# Editing a minibinder against methionine--tRNA ligase

The target is methionine--tRNA ligase.

Target sequence: MTFEEILPGLKDKKKYVRTGWGGAENYVQLFDTIEQNGVALEVTPYFLINVSGEGEGFSMWSPTACDVLATDWVEVHD

Starting binder: HNYLREAERIARIVAEVVRRAAGRPSLRFLARTLAYNARRAVRAARELDADPDSEILRANVRDLRPIVLNQLRSLIAQLENQ

Every statement about binding here rests on a computed assessment of a predicted structure, with nothing measured.

## 1. D63->Q

Binder D63, on helix 3, rests against target T64 and hydrogen-bonds to the backbone of target A65. Swapping it for glutamine reduces predicted binding, so the starting design remains the parent, the best design so far.

Q63 keeps these contacts, although binder R32 and R40 lose some packing elsewhere. A neutral amide may be a weaker partner for that backbone than a charged carboxylate.

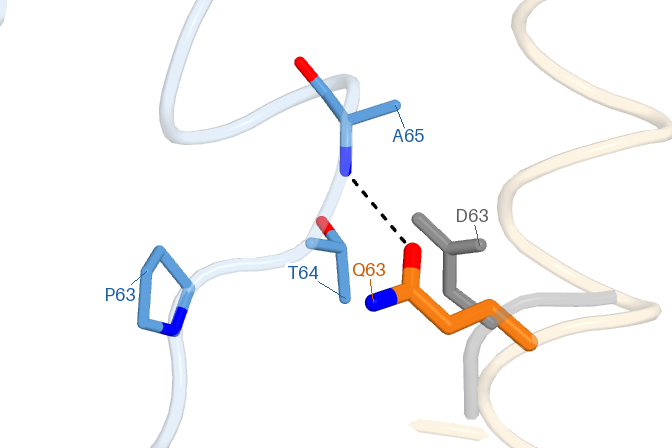
D63->Q, with the old side chain in gray, the new one in orange, and target P63, T64 and A65 in blue. Dashes in these pictures mark polar contacts in a single prediction; the text counts only contacts that most of the models share.

## 2. N60->Y

Tyrosine replaces binder N60, a helix 3 residue that hydrogen-bonds to target T64 and lies against T64 and C66. Predicted binding is sharply reduced.

The mutant cannot be placed reliably on the target. A large ring plausibly does not fit where a small amide sits so close to the surface.

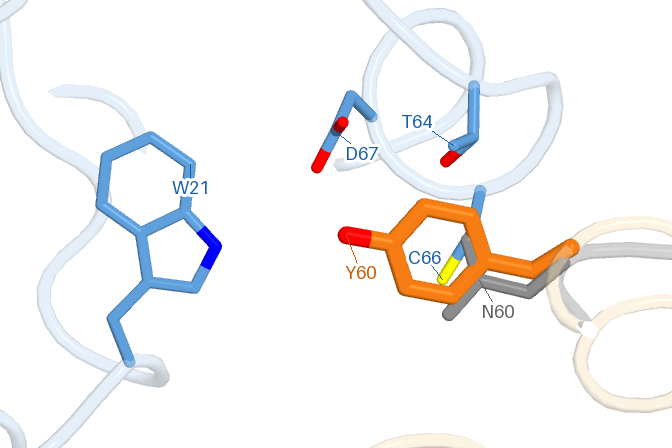
N60->Y laid onto the parent's pose, near target W21, T64, C66 and D67.

## 3. A35->R

Binder A35, on helix 2, has no consistent contact with the target. With arginine there, predicted binding is improved, and this mutant becomes the parent.

R35 only grazes target G55, which hardly explains the gain. One possibility is that a positive charge suits that target loop, where E54 and E56 flank the glycine, but no salt bridge appears.

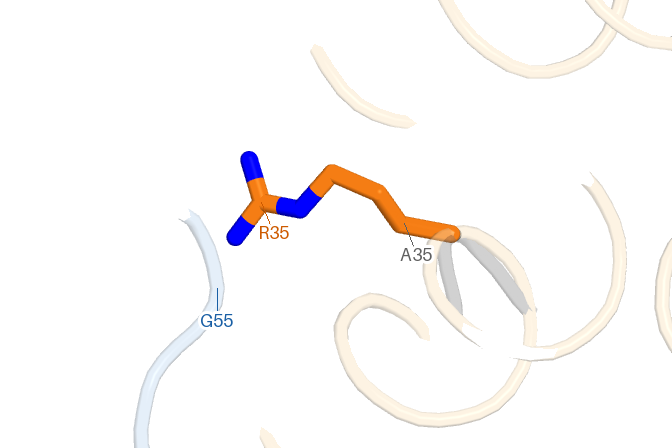
A35->R beside target G55.

## 4. D63->N

Asparagine keeps the size of binder D63 while neutralizing the group that meets target T64 and the A65 backbone. The result is a large reduction in predicted binding.

No dependable binding arrangement emerges. Together with the glutamine mutant, this suggests that the charge matters, though it is unclear why the shorter amide costs more.

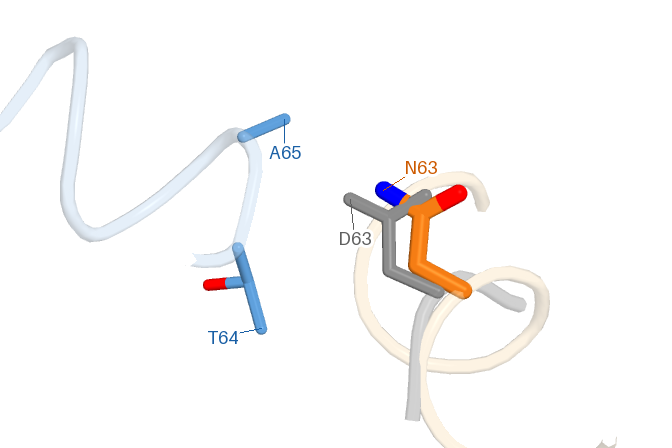
D63->N with target T64 and A65.

## 5. N60->R

This edit puts a long, positive side chain in place of binder N60, which touches target T64 and C66. Predicted binding is greatly reduced.

The modelled complex is too uncertain to read contacts from. Arginine and tyrosine can both form hydrogen bonds, so the likelier problem is their shared bulk.

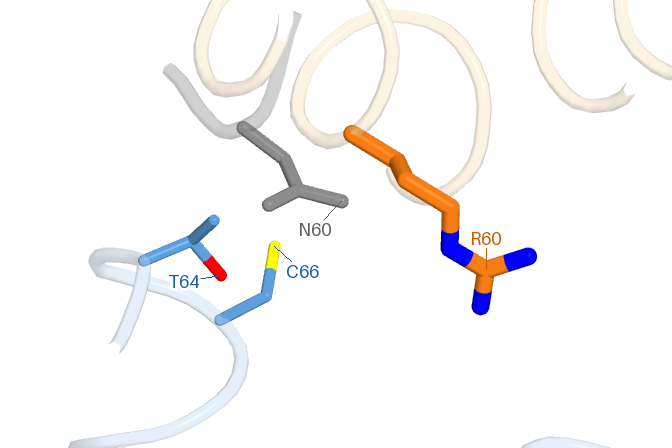
N60->R with target T64 and C66.

## 6. D63->Q

Glutamine is tried again at binder D63, against target T64 and A65, now in the parent carrying R35. Once more, predicted binding is reduced.

Q63 retains the packing and the backbone hydrogen bond, and this time nothing is lost elsewhere. That points toward the side chain's own chemistry, probably its missing charge.

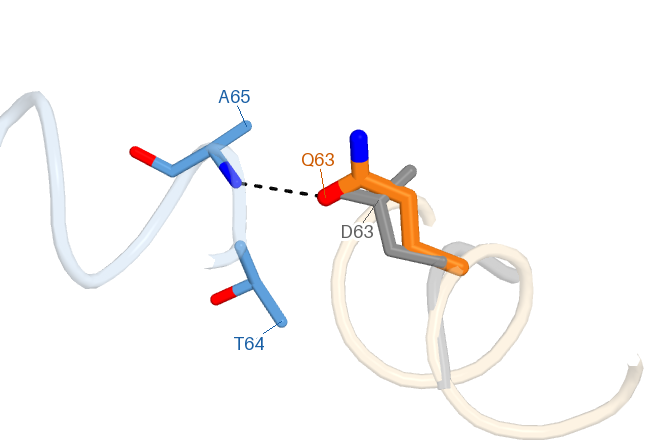
D63->Q next to target T64 and A65.

## 7. L34->A and E80->A

Binder L34 on helix 2 and E80 on helix 3 both become alanine; neither makes regular contact with the target. Together the edits improve predicted binding, and both are carried forward.

The alanines do not engage the target either, so contacts offer no explanation. Alanine favors helices and could subtly alter the binder's fold, but neither edit can be credited alone.

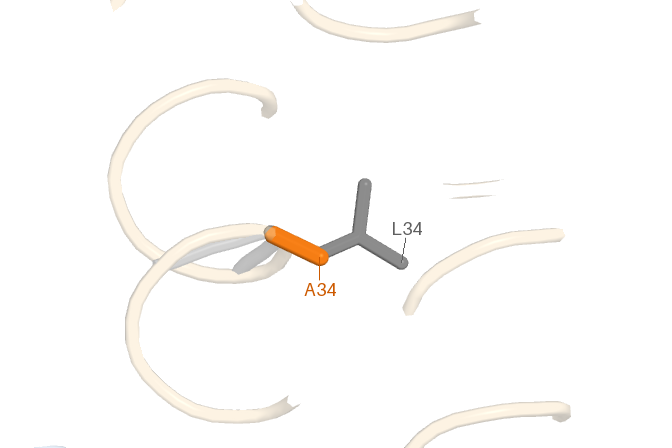
L34->A, with no target residue near enough to draw.

## 8. D63->Y

An aromatic side chain takes over from binder D63, the partner of target T64 and the A65 backbone. This strongly reduces predicted binding.

Y63 still leans on T64, but its hydrogen bond goes to target S62 instead of A65. Binder N60 also trades its bond to T64 for one to the target C66 backbone. The ring seems to disturb the local polar network, and the replacement bonds apparently do not compensate.

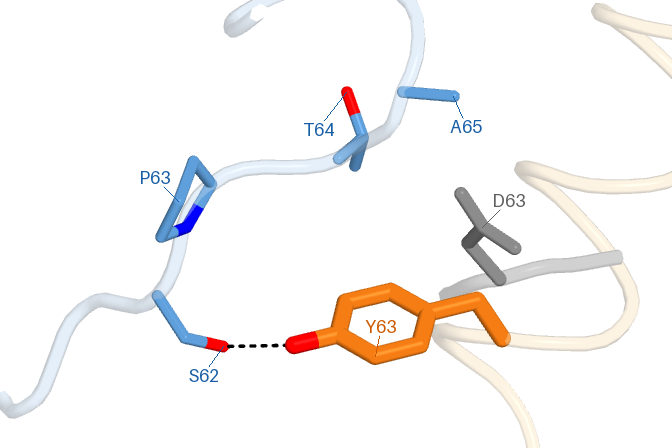
D63->Y with target S62, P63, T64 and A65.

## 9. R40->L

Binder R40, on helix 2, lies against target W61, hydrogen-bonds to the S62 backbone and forms a salt bridge with D67. With leucine in its place, predicted binding is severely reduced.

The mutant has no trustworthy docked position. Leucine could offer hydrophobic contact, but it can supply neither the hydrogen bond nor the charge, which likely accounts for the loss.

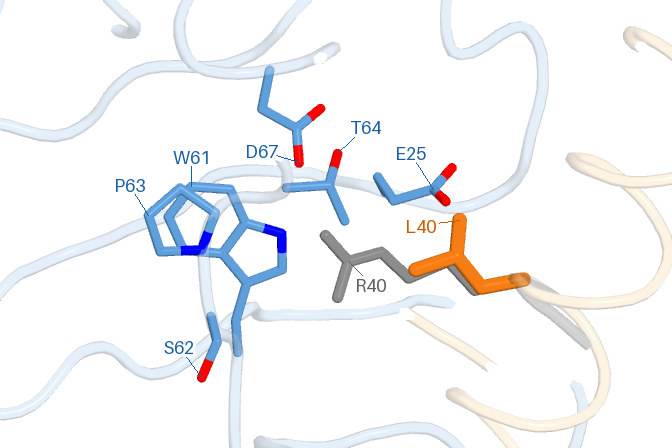
R40->L among target E25, W61, S62, P63, T64 and D67.

## 10. D63->W

Binder D63 becomes tryptophan, putting the largest side chain beside its target partners T64 and A65. Predicted binding is reduced by a wide margin.

W63 touches T64 but has no bond to the A65 backbone, and binder R32 loses its packing against target G55 and G57. As with tyrosine, bulk here appears to unsettle other parts of the interface.

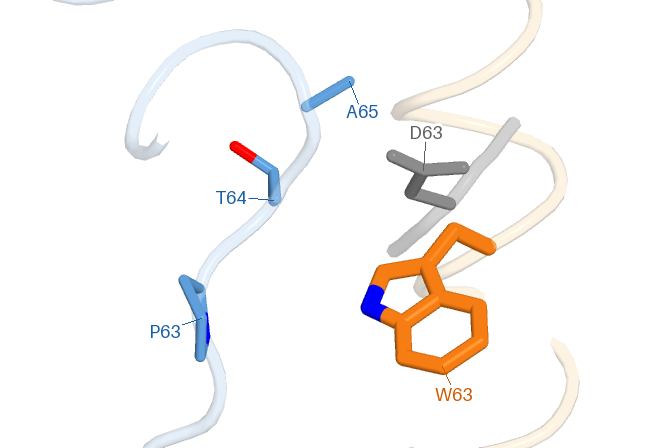
D63->W near target P63, T64 and A65.

## 11. D63->A

Alanine trims binder D63 to a methyl group, removing the carboxylate that reaches the target A65 backbone beside T64. Predicted binding is reduced, though less than with the aromatics.

A63 scarcely reaches T64, the hydrogen bond is gone, and binder R32 no longer rests on target G55. Leaving a gap seems cheaper than adding a ring, although size does not explain why asparagine fares worse than alanine.

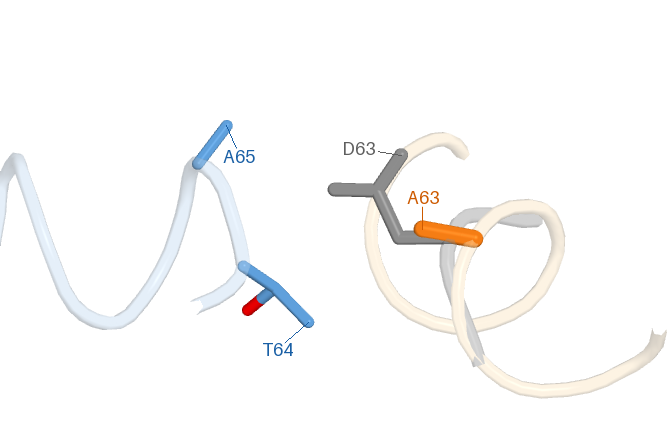
D63->A beside target T64 and A65.

## 12. T33->D

Binder T33, on helix 2, sits against target strand residues S59 and M60 and hydrogen-bonds to the M60 backbone. Changing it to aspartate leaves predicted binding greatly reduced.

The prediction does not settle on a clear complex. Aspartate lacks threonine's hydroxyl donor, and burying a charge against the strand would probably be costly.

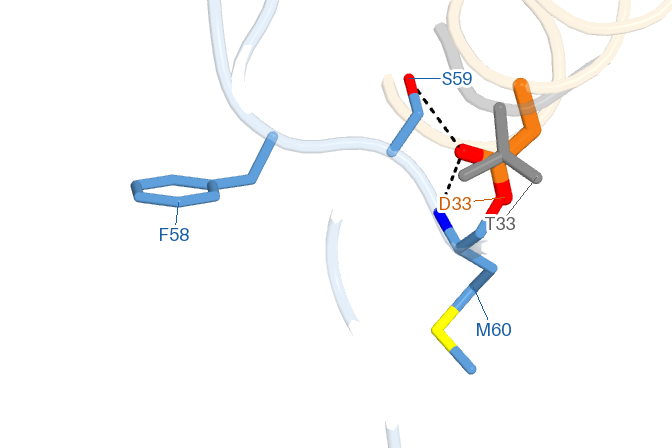
T33->D with target F58, S59 and M60.

## 13. T33->V

Valine preserves the branched shape of binder T33 against target S59 and M60, with a methyl in place of the hydroxyl. Here too, the reduction in predicted binding is large.

There is no reliable pose to inspect. Still, because the shape barely changes, the hydroxyl's bond to the M60 backbone is the likely requirement, and that fits the aspartate result as well.

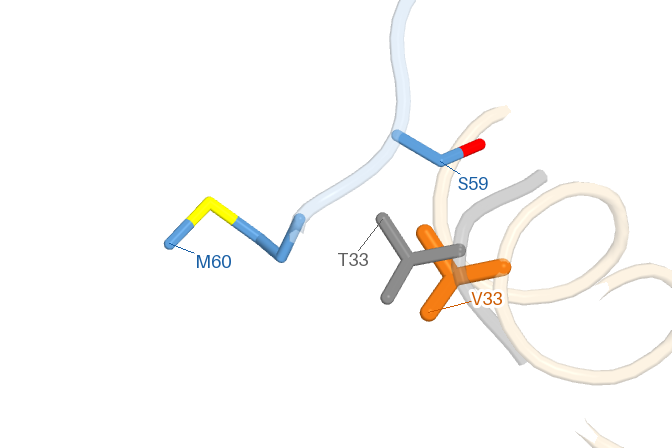
T33->V with target S59 and M60.

## 14. R43->L

In the current parent, binder R43 on helix 2 forms a salt bridge with target E25. Substituting leucine reduces predicted binding steeply.

L43 makes no lasting contact with the target. This position appears to need reach and positive charge, and a shorter, nonpolar side chain provides neither.

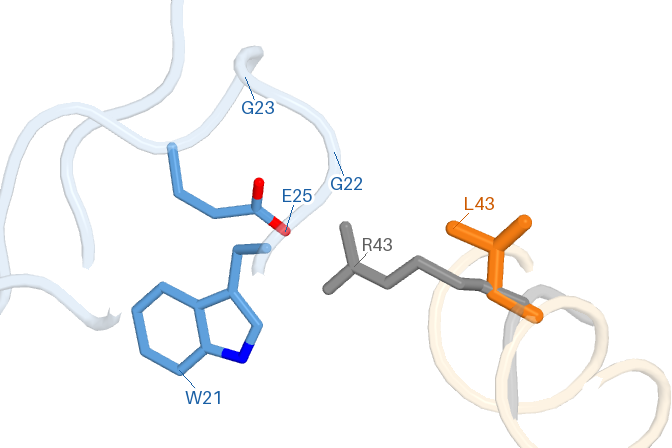
R43->L near target W21, G22, G23 and E25.

## 15. I56->R and D63->E

Binder I56, on helix 3, nestles against target A65, C66 and L69, while binder D63 meets target T64 and the A65 backbone. With arginine and glutamate respectively, predicted binding is essentially unchanged, and the parent stays.

R56 touches only C66. E63 keeps the T64 contact and the backbone bond, and adds packing against A65. This fits a preference for an acid at position 63, though a gain from one edit could be masking a loss from the other.

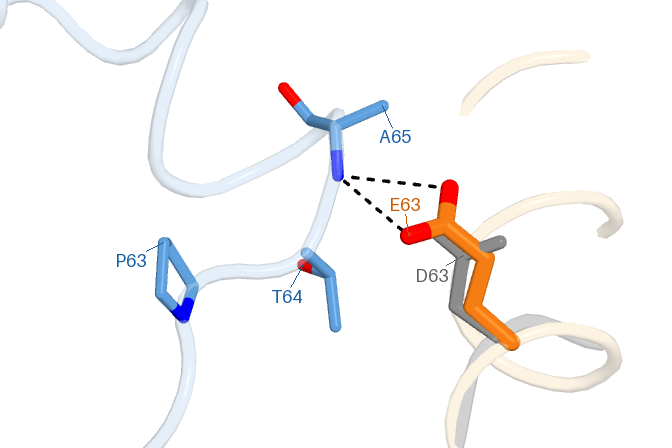
D63->E with target P63, T64 and A65.

## 16. R40->W

Tryptophan replaces binder R40, which engages target W61, the S62 backbone and D67. Predicted binding is heavily reduced.

Where this mutant would sit is uncertain. Since neither leucine nor a large aromatic stands in for arginine, hydrophobic contact near W61 probably cannot replace its charge and hydrogen bonding.

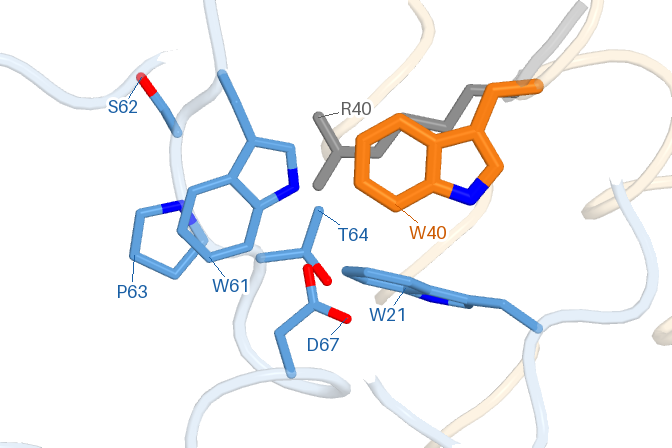
R40->W among target W21, W61, S62, P63, T64 and D67.

## 17. Q71->Y

Binder Q71, on helix 3, has no persistent target contact and is changed to tyrosine. Predicted binding is improved, making this mutant the new parent.

Y71 packs against target M60, and binder R32 regains a hydrogen bond to the target G55 backbone. Aromatic rings pair well with methionine, so the gain plausibly comes from covering more of that side chain.

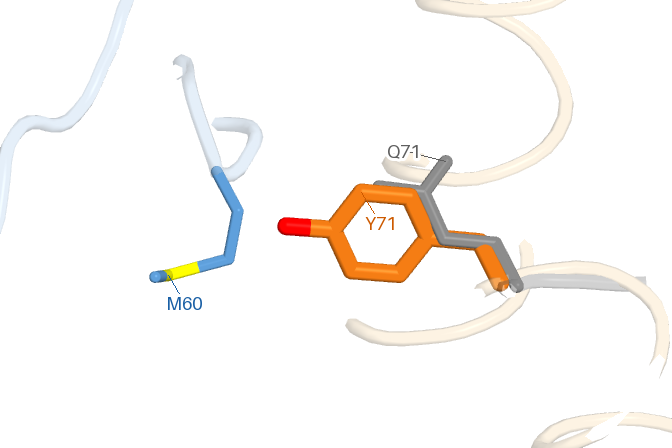
Q71->Y beside target M60.

## 18. I56->V and Y71->H

Both edits shrink a binder side chain: I56, which now touches target A65 and C66, and Y71, which touches target M60. Predicted binding is about unchanged, so neither edit is kept.

V56 contacts only C66, while H71 stays against M60. A smaller ring may be enough at position 71, but the effects of the edits cannot be separated.

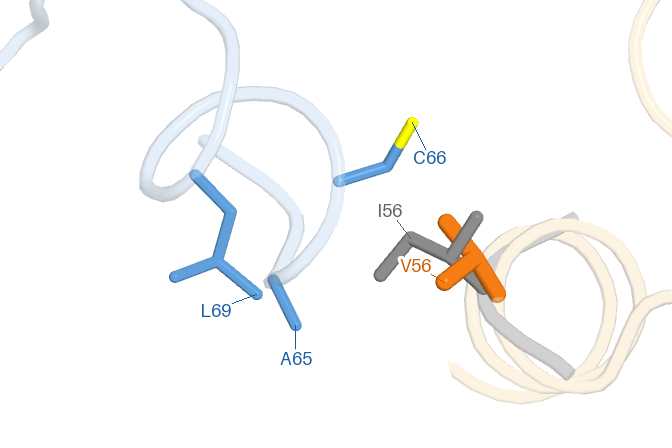
I56->V with target A65, C66 and L69.

## The final design and what the target favors

The best design is mutant 17, which carries L34->A, A35->R, Q71->Y and E80->A. Its predicted binding is greatly improved over the start, and its interface is modelled with confidence.

Final binder: HNYLREAERIARIVAEVVRRAAGRPSLRFLARTARYNARRAVRAARELDADPDSEILRANVRDLRPIVLNYLRSLIAQLANQ

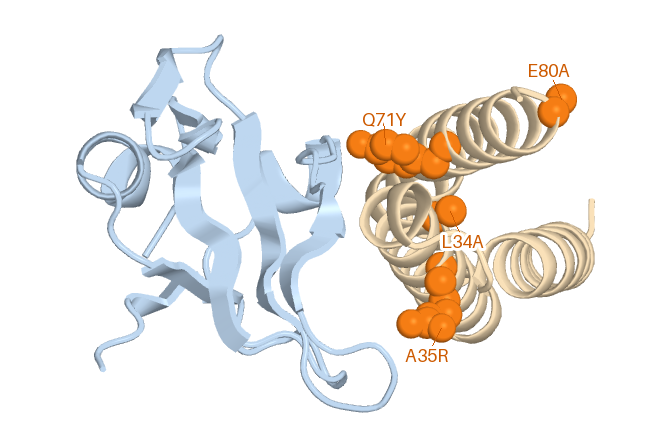
The final complex, with the target in pale blue, the binder in pale orange, and side chains that differ from the start as orange spheres.

The predictions favor a binder whose helix 2 makes specific polar contacts: a hydroxyl at position 33 for the target M60 backbone, and arginines at 40 and 43 for target D67 and E25. Binder F29, R32, Y36 and N37 also line the target's strands, and binder L64 meets target T64, but these positions are untested.

On helix 3, the predictions favor a small amide at 60 and an acid at 63, facing target T64 to C66. Position 56 looks more tolerant, though it is only changed in paired edits. A ring at 71 usefully covers target M60.

The edits to avoid are those that remove the hydroxyl at 33, put hydrophobic residues at 40 or 43, add bulk at 60, or make 63 neutral or aromatic. Every predicted gain comes from positions that had no stable target contact, so the favored approach is to preserve the polar center of the interface and build around it.